A tyrosine on one of the target's helices offers a broad aromatic ring in a site otherwise rich in charged side chains. The target is a co-chaperone DjlA N-terminal domain-containing protein from Spirosomataceae, and the binder is an antibody Fv. Nothing here comes from an experiment: every structure and every effect on binding is a prediction.

Target sequence: MLAFYQQLGKVFYGIAHVDGTVRFDEVEKLDTIVKNHWLPLEDTFDEFDTDSAYQIEIVFSWLNENDWDQSSILSDFKDYIKEHPKLFSKANRQLIYDTAEQIAESFHGMNKKEKSYLIELGHLLDD

Starting design: VH: QVQLQESGPGLVKPSETLSLTCTVSGYSDRVLVYYNWIRQPFGKGLEWMGYINVVGITNFNPSLKNRVTISRDTSKNQFSLKLSSVTAADTAVYYCARIERPEIKVYWGQGTTVTVSS VL: DIQMTQSPSSLSASVGDRVTITCRASQDISNNLNWYQQKPGKAPKLLIYYADTLQSGVPSRFSGSGSGTDYTFTISSLQPEDIATYFCQQRKNGTMTFGGGTKLEIK

Predicted complex (target, then binder):
Amino acid sequence: MLAFYQQLGKVFYGIAHVDGTVRFDEVEKLDTIVKNHWLPLEDTFDEFDTDSAYQIEIVFSWLNENDWDQSSILSDFKDYIKEHPKLFSKANRQLIYDTAEQIAESFHGMNKKEKSYLIELGHLLDD
Amino acid sequence: QVQLQESGPGLVKPSETLSLTCTVSGYSDRVLVYYNWIRQPFGKGLEWMGYINVVGITNFNPSLKNRVTISRDTSKNQFSLKLSSVTAADTAVYYCARIERPEIKVYWGQGTTVTVSS
Amino acid sequence: DIQMTQSPSSLSASVGDRVTITCRASQDISNNLNWYQQKPGKAPKLLIYYADTLQSGVPSRFSGSGSGTDYTFTISSLQPEDIATYFCQQRKNGTMTFGGGTKLEIK
Repeated sequence: MLAFYQQLGKVFYGIAHVDGTVRFDEVEKLDTIVKNHWLPLEDTFDEFDTDSAYQIEIVFSWLNENDWDQSSILSDFKDYIKEHPKLFSKANRQLIYDTAEQIAESFHGMNKKEKSYLIELGHLLDD
Repeated sequence: QVQLQESGPGLVKPSETLSLTCTVSGYSDRVLVYYNWIRQPFGKGLEWMGYINVVGITNFNPSLKNRVTISRDTSKNQFSLKLSSVTAADTAVYYCARIERPEIKVYWGQGTTVTVSS
Repeated sequence: DIQMTQSPSSLSASVGDRVTITCRASQDISNNLNWYQQKPGKAPKLLIYYADTLQSGVPSRFSGSGSGTDYTFTISSLQPEDIATYFCQQRKNGTMTFGGGTKLEIK
């Protein structure tokens, strides 16, 4: 489960950083989504009695602090999906896409780079 | 080709529940798909009523004040609308629609007219 | 709850004219705006999504632009087959609202 949430932190960083800069509105949107949507799911997945869904934000923040290059994130995510199909239920795939879309919508609207990233992500999740 | 067809009674009495079914065919399995009900009073604009996705999560137009229920029967490739406590204001053409994302594609049914009259 | 104000409600133009229709949202919709064409007795047809992206098979005379709350739909050179009612539609945050429509007629 920790690796799953860490992968989601990378994916959400990728959409937020696609323009080269992560905005405060995008960080705040992610925090809200993790608290409202991802943390409640831990009760159905948590074997370790921990708040591991916060790994989404921990990884996101680390990548942002280090200005990480996002270019390989979706290719790595594709491999992770293939290796862990049981973690990618239809409900999880829907929530992943909706989270990424809400991040893209949180600042100045969806530009060409954000549209392209979401299209690629959607194809990975719709397999 | 993706095809949608609405079915149900064309006449409903005031205060009763309007019930429609949409049968969907010709689609490939997709996850990012939203099955919608949209209505149009004669000579007027379109009103989105709600959707259901492939895992059964629903979202509804707040202006319909919880009168709307949308459900799926995946074994029959159908989704259904129930609109409770109807009045004459609910007289409209009712469309079902499949909306695919992220590259938006919209497939509409032909529409079915529902009249609310005593 | 996001309201869409579409103008004008009706429009007459000649073949070859440039036609412009506008929609204003009650709040920022971040380019989550679609344009539909509806001919009498038929279901609507999607022409443009994400404010400016043409649907496959839609003629290039159709275009969209705008951002934030203000969006514009343009037909660069009106053709006789473009007689229809046009609707904008927002879908930000999972809800959908249509504009009131613009009935386009040929003079």

Binder residues are labelled heavy or light, and numbering runs sequentially along each chain instead of following an antibody scheme. In the starting model, the heavy loops lie across the helices bearing target Tyr97 and Gly122, while the light loops reach target Glu101, Glu105, Met110 and Lys115. Each round alters the parent sequence, meaning the best design so far, and is judged against it.

## Round 1: heavy L32K and E103Q

The predicted effect of heavy L32K with heavy E103Q is a large reduction in binding. In the parent sequence, heavy Leu32 in CDR-H1 nestles among target Gln94, Tyr97 and Gly122, while heavy Glu103 in CDR-H3 touches target Ile119 and hydrogen bonds to His123.

The variant cannot be placed reliably on the target. Burying a lysine's charge in a leucine's place is a plausible cause, but the two changes cannot be separated. Neither is kept.

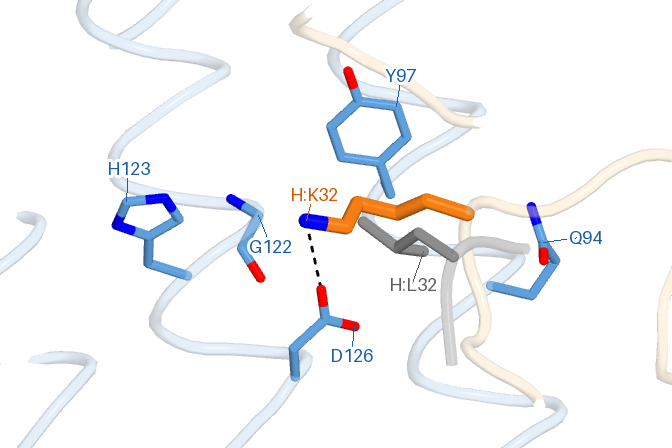
Heavy L32K, with the old side chain in gray, the new one in orange, and target residues including Gln94, Tyr97 and Gly122 in blue. The close-ups each come from a single predicted structure, whose polar contacts are dashed; only those that persist from model to model count as bonds in the text.

## Round 2: heavy R101F

Heavy R101F probably makes a far better binder, according to the prediction. The CDR-H3 arginine forms a salt bridge with target Glu101. Phenylalanine gives that up and rests against target Tyr97, while heavy Leu32 gains contact with target Asp126.

An exposed salt bridge is often worth little, because water solvates both partners well. Covering the tyrosine with a nonpolar ring seems a better use of this position. The change enters the parent sequence.

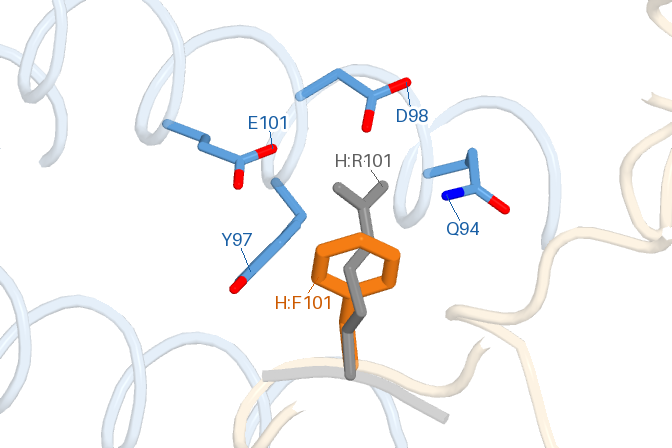
Heavy R101F beside target Gln94, Tyr97, Asp98 and Glu101.

## Round 3: heavy L32M, light N32D and Y50K

After heavy L32M, light N32D and light Y50K, the antibody is expected to bind far more loosely. In the parent sequence, light Asn32 hydrogen bonds to target Glu105. Light Tyr50 lies against target Met110 and Lys115 and hydrogen bonds to Glu101.

No trustworthy complex emerges. The new aspartate would face a target glutamate and the new lysine a target lysine, while methionine lacks the branched shape of heavy Leu32. Any of these could contribute, and all are dropped.

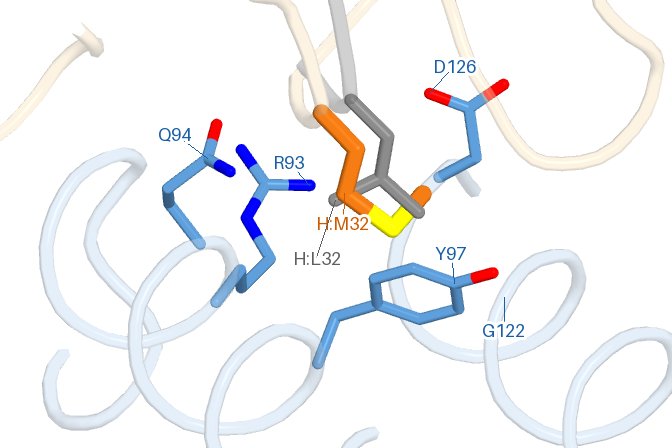
Heavy L32M among target Arg93, Gln94, Tyr97, Gly122 and Asp126.

## Round 4: heavy L32G and light R91S

The computed effect of heavy L32G with light R91S is a steep fall in binding. Glycine removes the side chain that spans the two target helices, and serine removes the charge that pairs light Arg91 in CDR-L3 with target Glu101.

The variant's position on the target is uncertain, so the cost may come from lost packing, lost charge pairing or both. The parent sequence stands.

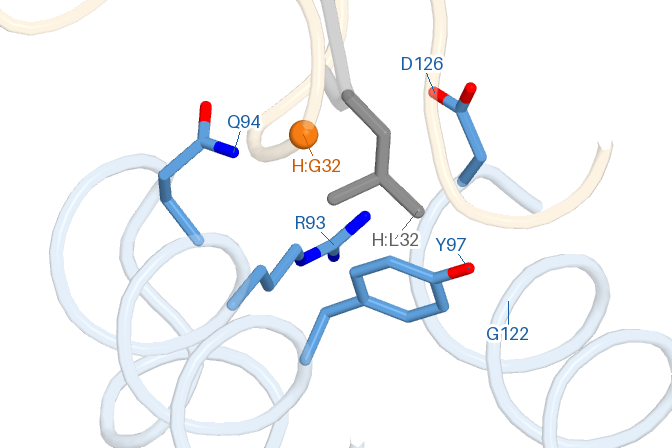
Heavy L32G laid onto the earlier design's pose, near target Gln94, Tyr97, Gly122 and Asp126.

## Round 5: heavy P102V and E103D, light R91E

Heavy P102V, heavy E103D and light R91E are predicted to make a much worse binder. Beforehand, heavy Pro102 sits against target Tyr97, Ile119 and Gly122, and heavy Glu103 reaches target His123.

There is no dependable structure to inspect. Valine lacks proline's ring, aspartate has a shorter reach than glutamate, and light Glu91 would set a negative charge against target Glu101. Each is a possible cause, and none of the changes is retained.

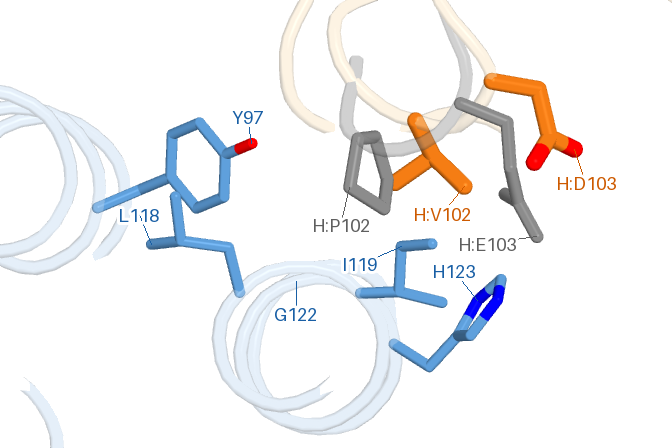
Heavy P102V and E103D laid onto the earlier design's pose, near target Tyr97, Ile119, Gly122 and His123.

## Round 6: heavy L32Q

After heavy L32Q, the modelled antibody likely binds much more loosely. Glutamine still touches target Tyr97 and adds a hydrogen bond to the backbone of Gly122, but it loses leucine's packing against target Gln94, Gly122 and Asp126. Elsewhere, heavy Glu103 loses its bond to target His123, and light Asn31 leaves target Gly109.

Because this change comes alone, it suggests that a new hydrogen bond cannot replace a snug nonpolar fit here. Leucine stays.

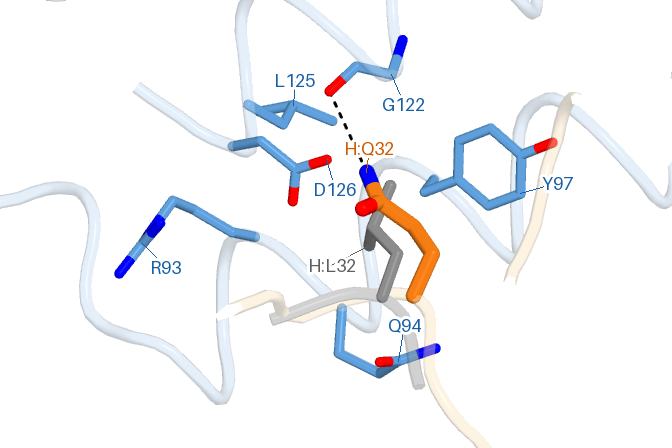
Heavy L32Q with target Gln94, Tyr97, Gly122, Leu125 and Asp126.

## Round 7: light D52G

The effect of light D52G, judged against the parent sequence, is a large drop in predicted binding. The CDR-L2 aspartate forms a salt bridge with target Lys115, whereas glycine makes no lasting contact. The hydrogen bond from heavy Glu103 to target His123 also disappears.

This charge pair appears to matter, although glycine's flexibility could also unsettle the loop. The change is discarded.

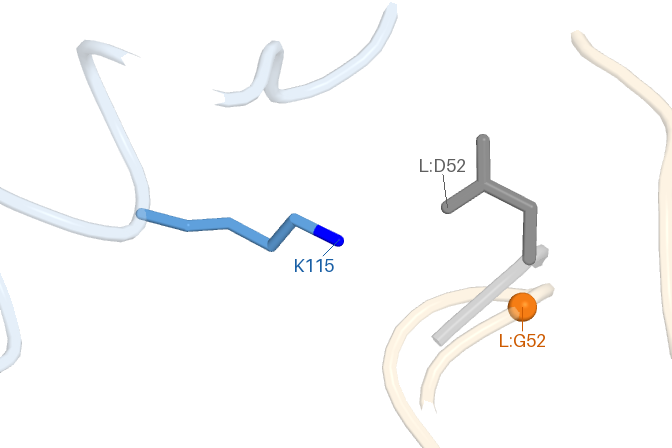
Light D52G opposite target Lys115.

## Round 8: heavy R30K, light S30G and N93D

Heavy R30K, light S30G and light N93D probably give a better binder in the model. Heavy Lys30 preserves the arginine's salt bridge with target Asp126. Light Gly30 exchanges serine's contacts with target Glu105 for a hydrogen bond between its backbone and that of target Met110. Light Asn93 only grazes target Lys29, but aspartate forms a salt bridge with it, plus a backbone hydrogen bond to target Glu105 despite their like charges.

Nearby, light Asn31 gains a bond to the backbone of target Met110, light Asn32 bonds to target Glu101, and light Lys92 meets target Glu105. Heavy Glu103 loses touch with target Ile119. A better seated light chain may explain the gain, though no single change can claim it. All three join the parent sequence.

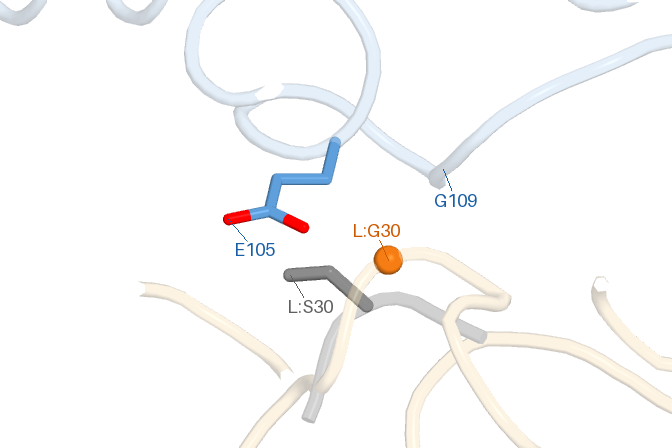
Light S30G near target Glu105 and Gly109.

## Round 9: heavy F101W and P102I, light D28T

After heavy F101W, heavy P102I and light D28T, binding is predicted to be far looser. Tryptophan stays against target Tyr97 and adds a hydrogen bond to target Glu101. Isoleucine keeps proline's contacts with target Ile119 and Gly122 but loses Tyr97 and His123. Threonine gives up a faint contact with target His108.

More distant interactions fail too, including the heavy Lys30 salt bridge and the light Gly30 backbone bond. A bulkier CDR-H3 may be shifting the whole antibody. None of these changes is kept.

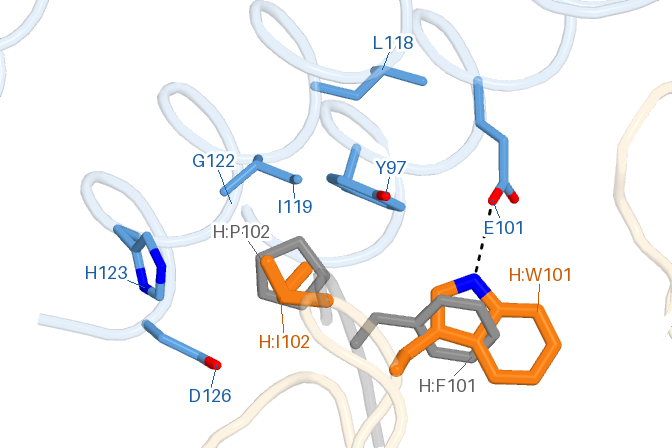
Heavy P102I and F101W with target Tyr97, Glu101, Ile119, Gly122 and His123.

## Round 10: heavy S28V, light N32D and T53D

The predicted effect of heavy S28V, light N32D and light T53D is roughly neutral. Heavy position 28 has no stable contact either way. Light Asp32 loses asparagine's hydrogen bonds to target Glu101 and Glu105 and puts a negative charge beside them. Light Asp53 turns threonine's hydrogen bond with target Lys115 into a salt bridge.

The repulsion and attraction may cancel, or both may be small. The parent sequence is unchanged.

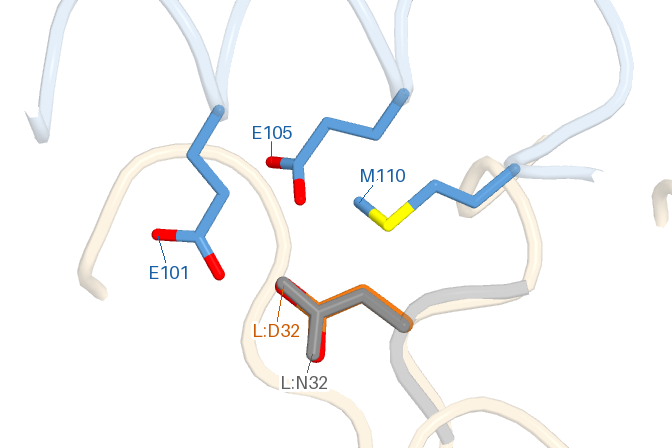
Light N32D beside target Glu101, Glu105 and Met110.

## Round 11: heavy Y34L and light I29V

Heavy Y34L with light I29V is computed to make a better binder. Heavy Tyr34 hydrogen bonds to target Gln94 and Asp98, while leucine has no persistent contact with the target. Light position 29 has none before or after.

The contacts do not explain this gain, which might reflect how the loops are supported from within. Both changes pass into the parent sequence.

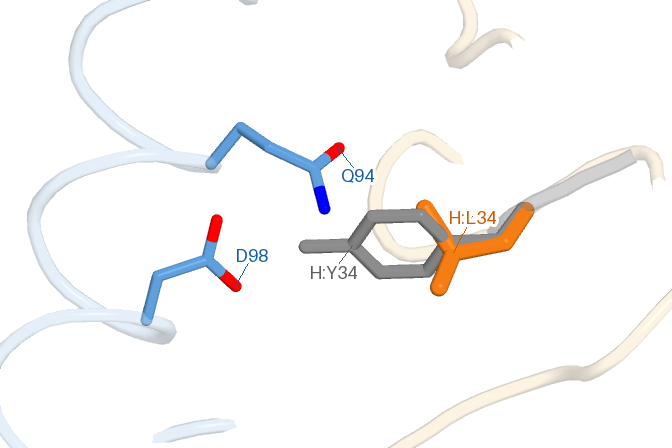
Heavy Y34L near target Gln94 and Asp98.

## Round 12: light R91N

After light R91N, the antibody is expected to bind far more weakly. Arginine forms a salt bridge with target Glu101, and with the shorter, neutral asparagine no convincing binding arrangement is found.

Serine and glutamate at this position came with other changes, but this round isolates it. All three results fit a need for a long, positive side chain, and arginine remains.

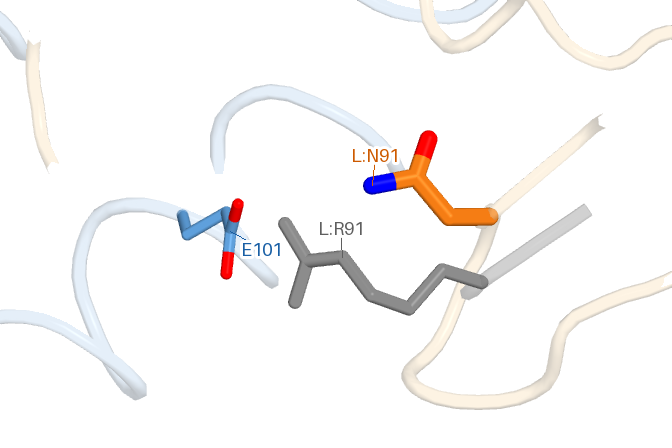
Light R91N opposite target Glu101.

## Round 13: heavy P102V

The modelled effect of heavy P102V alone is a large reduction in binding. Valine touches target Gly122 and His123 but loses proline's contacts with Tyr97 and Ile119. Heavy Lys30 also loses its salt bridge, and light Asn31 its bond to target Met110.

Both valine and isoleucine are nonpolar, so that property alone seems insufficient. Proline's ring probably shapes the loop as well as fitting the surface, and it is retained.

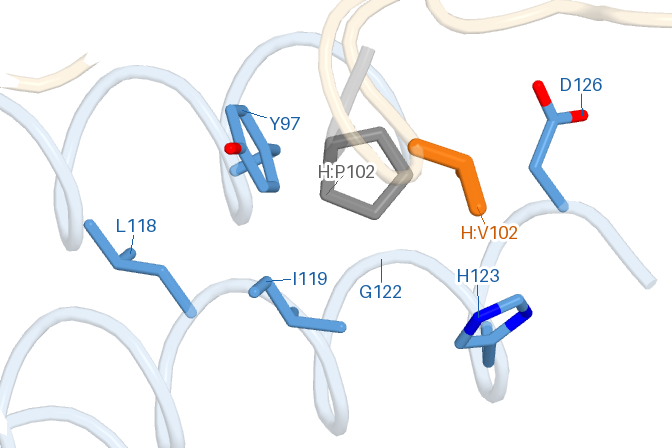
Heavy P102V among target Tyr97, Leu118, Ile119, Gly122 and His123.

## Round 14: heavy L32H

Heavy L32H probably makes a far worse binder, by prediction. Leucine contacts target Gln94, Tyr97, Gly122 and Asp126, and its backbone hydrogen bonds to that aspartate. Histidine keeps only the contact with target Tyr97.

A flat, polar ring appears poorly matched to the space beside the target's glycine. The parent sequence keeps its leucine.

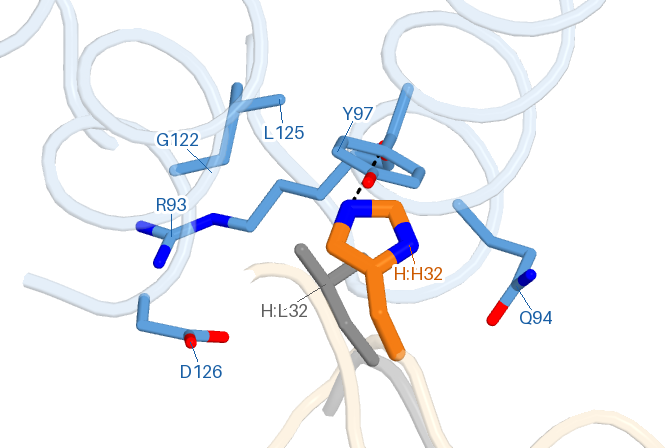
Heavy L32H with target Gln94, Tyr97, Gly122, Leu125 and Asp126.

## What this target wants

The best design is the one from round 11, predicted to bind far better than the start and modelled with a confident interface. It carries heavy R30K, Y34L and R101F, with light I29V, S30G and N93D.

Final design: VH: QVQLQESGPGLVKPSETLSLTCTVSGYSDKVLVLYNWIRQPFGKGLEWMGYINVVGITNFNPSLKNRVTISRDTSKNQFSLKLSSVTAADTAVYYCARIEFPEIKVYWGQGTTVTVSS VL: DIQMTQSPSSLSASVGDRVTITCRASQDVGNNLNWYQQKPGKAPKLLIYYADTLQSGVPSRFSGSGSGTDYTFTISSLQPEDIATYFCQQRKDGTMTFGGGTKLEIK

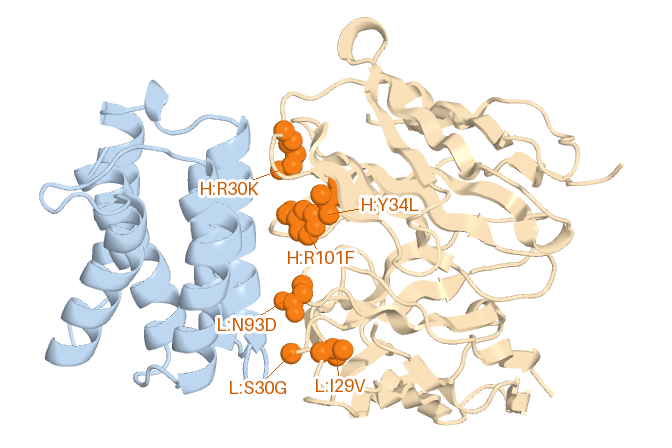
The whole final complex, with the target in pale blue, the binder in pale orange, and side chains that differ from the start as orange spheres.

The predictions favor a closely fitted nonpolar core around target Tyr97 and Gly122, built from leucine at heavy 32, phenylalanine at heavy 101 and proline at heavy 102. Around it, they favor complementary charges, most clearly light Arg91 against target Glu101 and light Asp52 against target Lys115. Light Asp93 facing target Lys29, heavy Lys30 facing target Asp126, and light Gly30 beside target Met110 are supported only as a group.

The same predictions argue against polar replacements for heavy Leu32, branched replacements for heavy Pro102, and stripping the charge from light 52 or 91. An extra hydrogen bond is a poor guide on its own: on this surface, the models favor preserving the fit of the core and the salt bridges that flank it.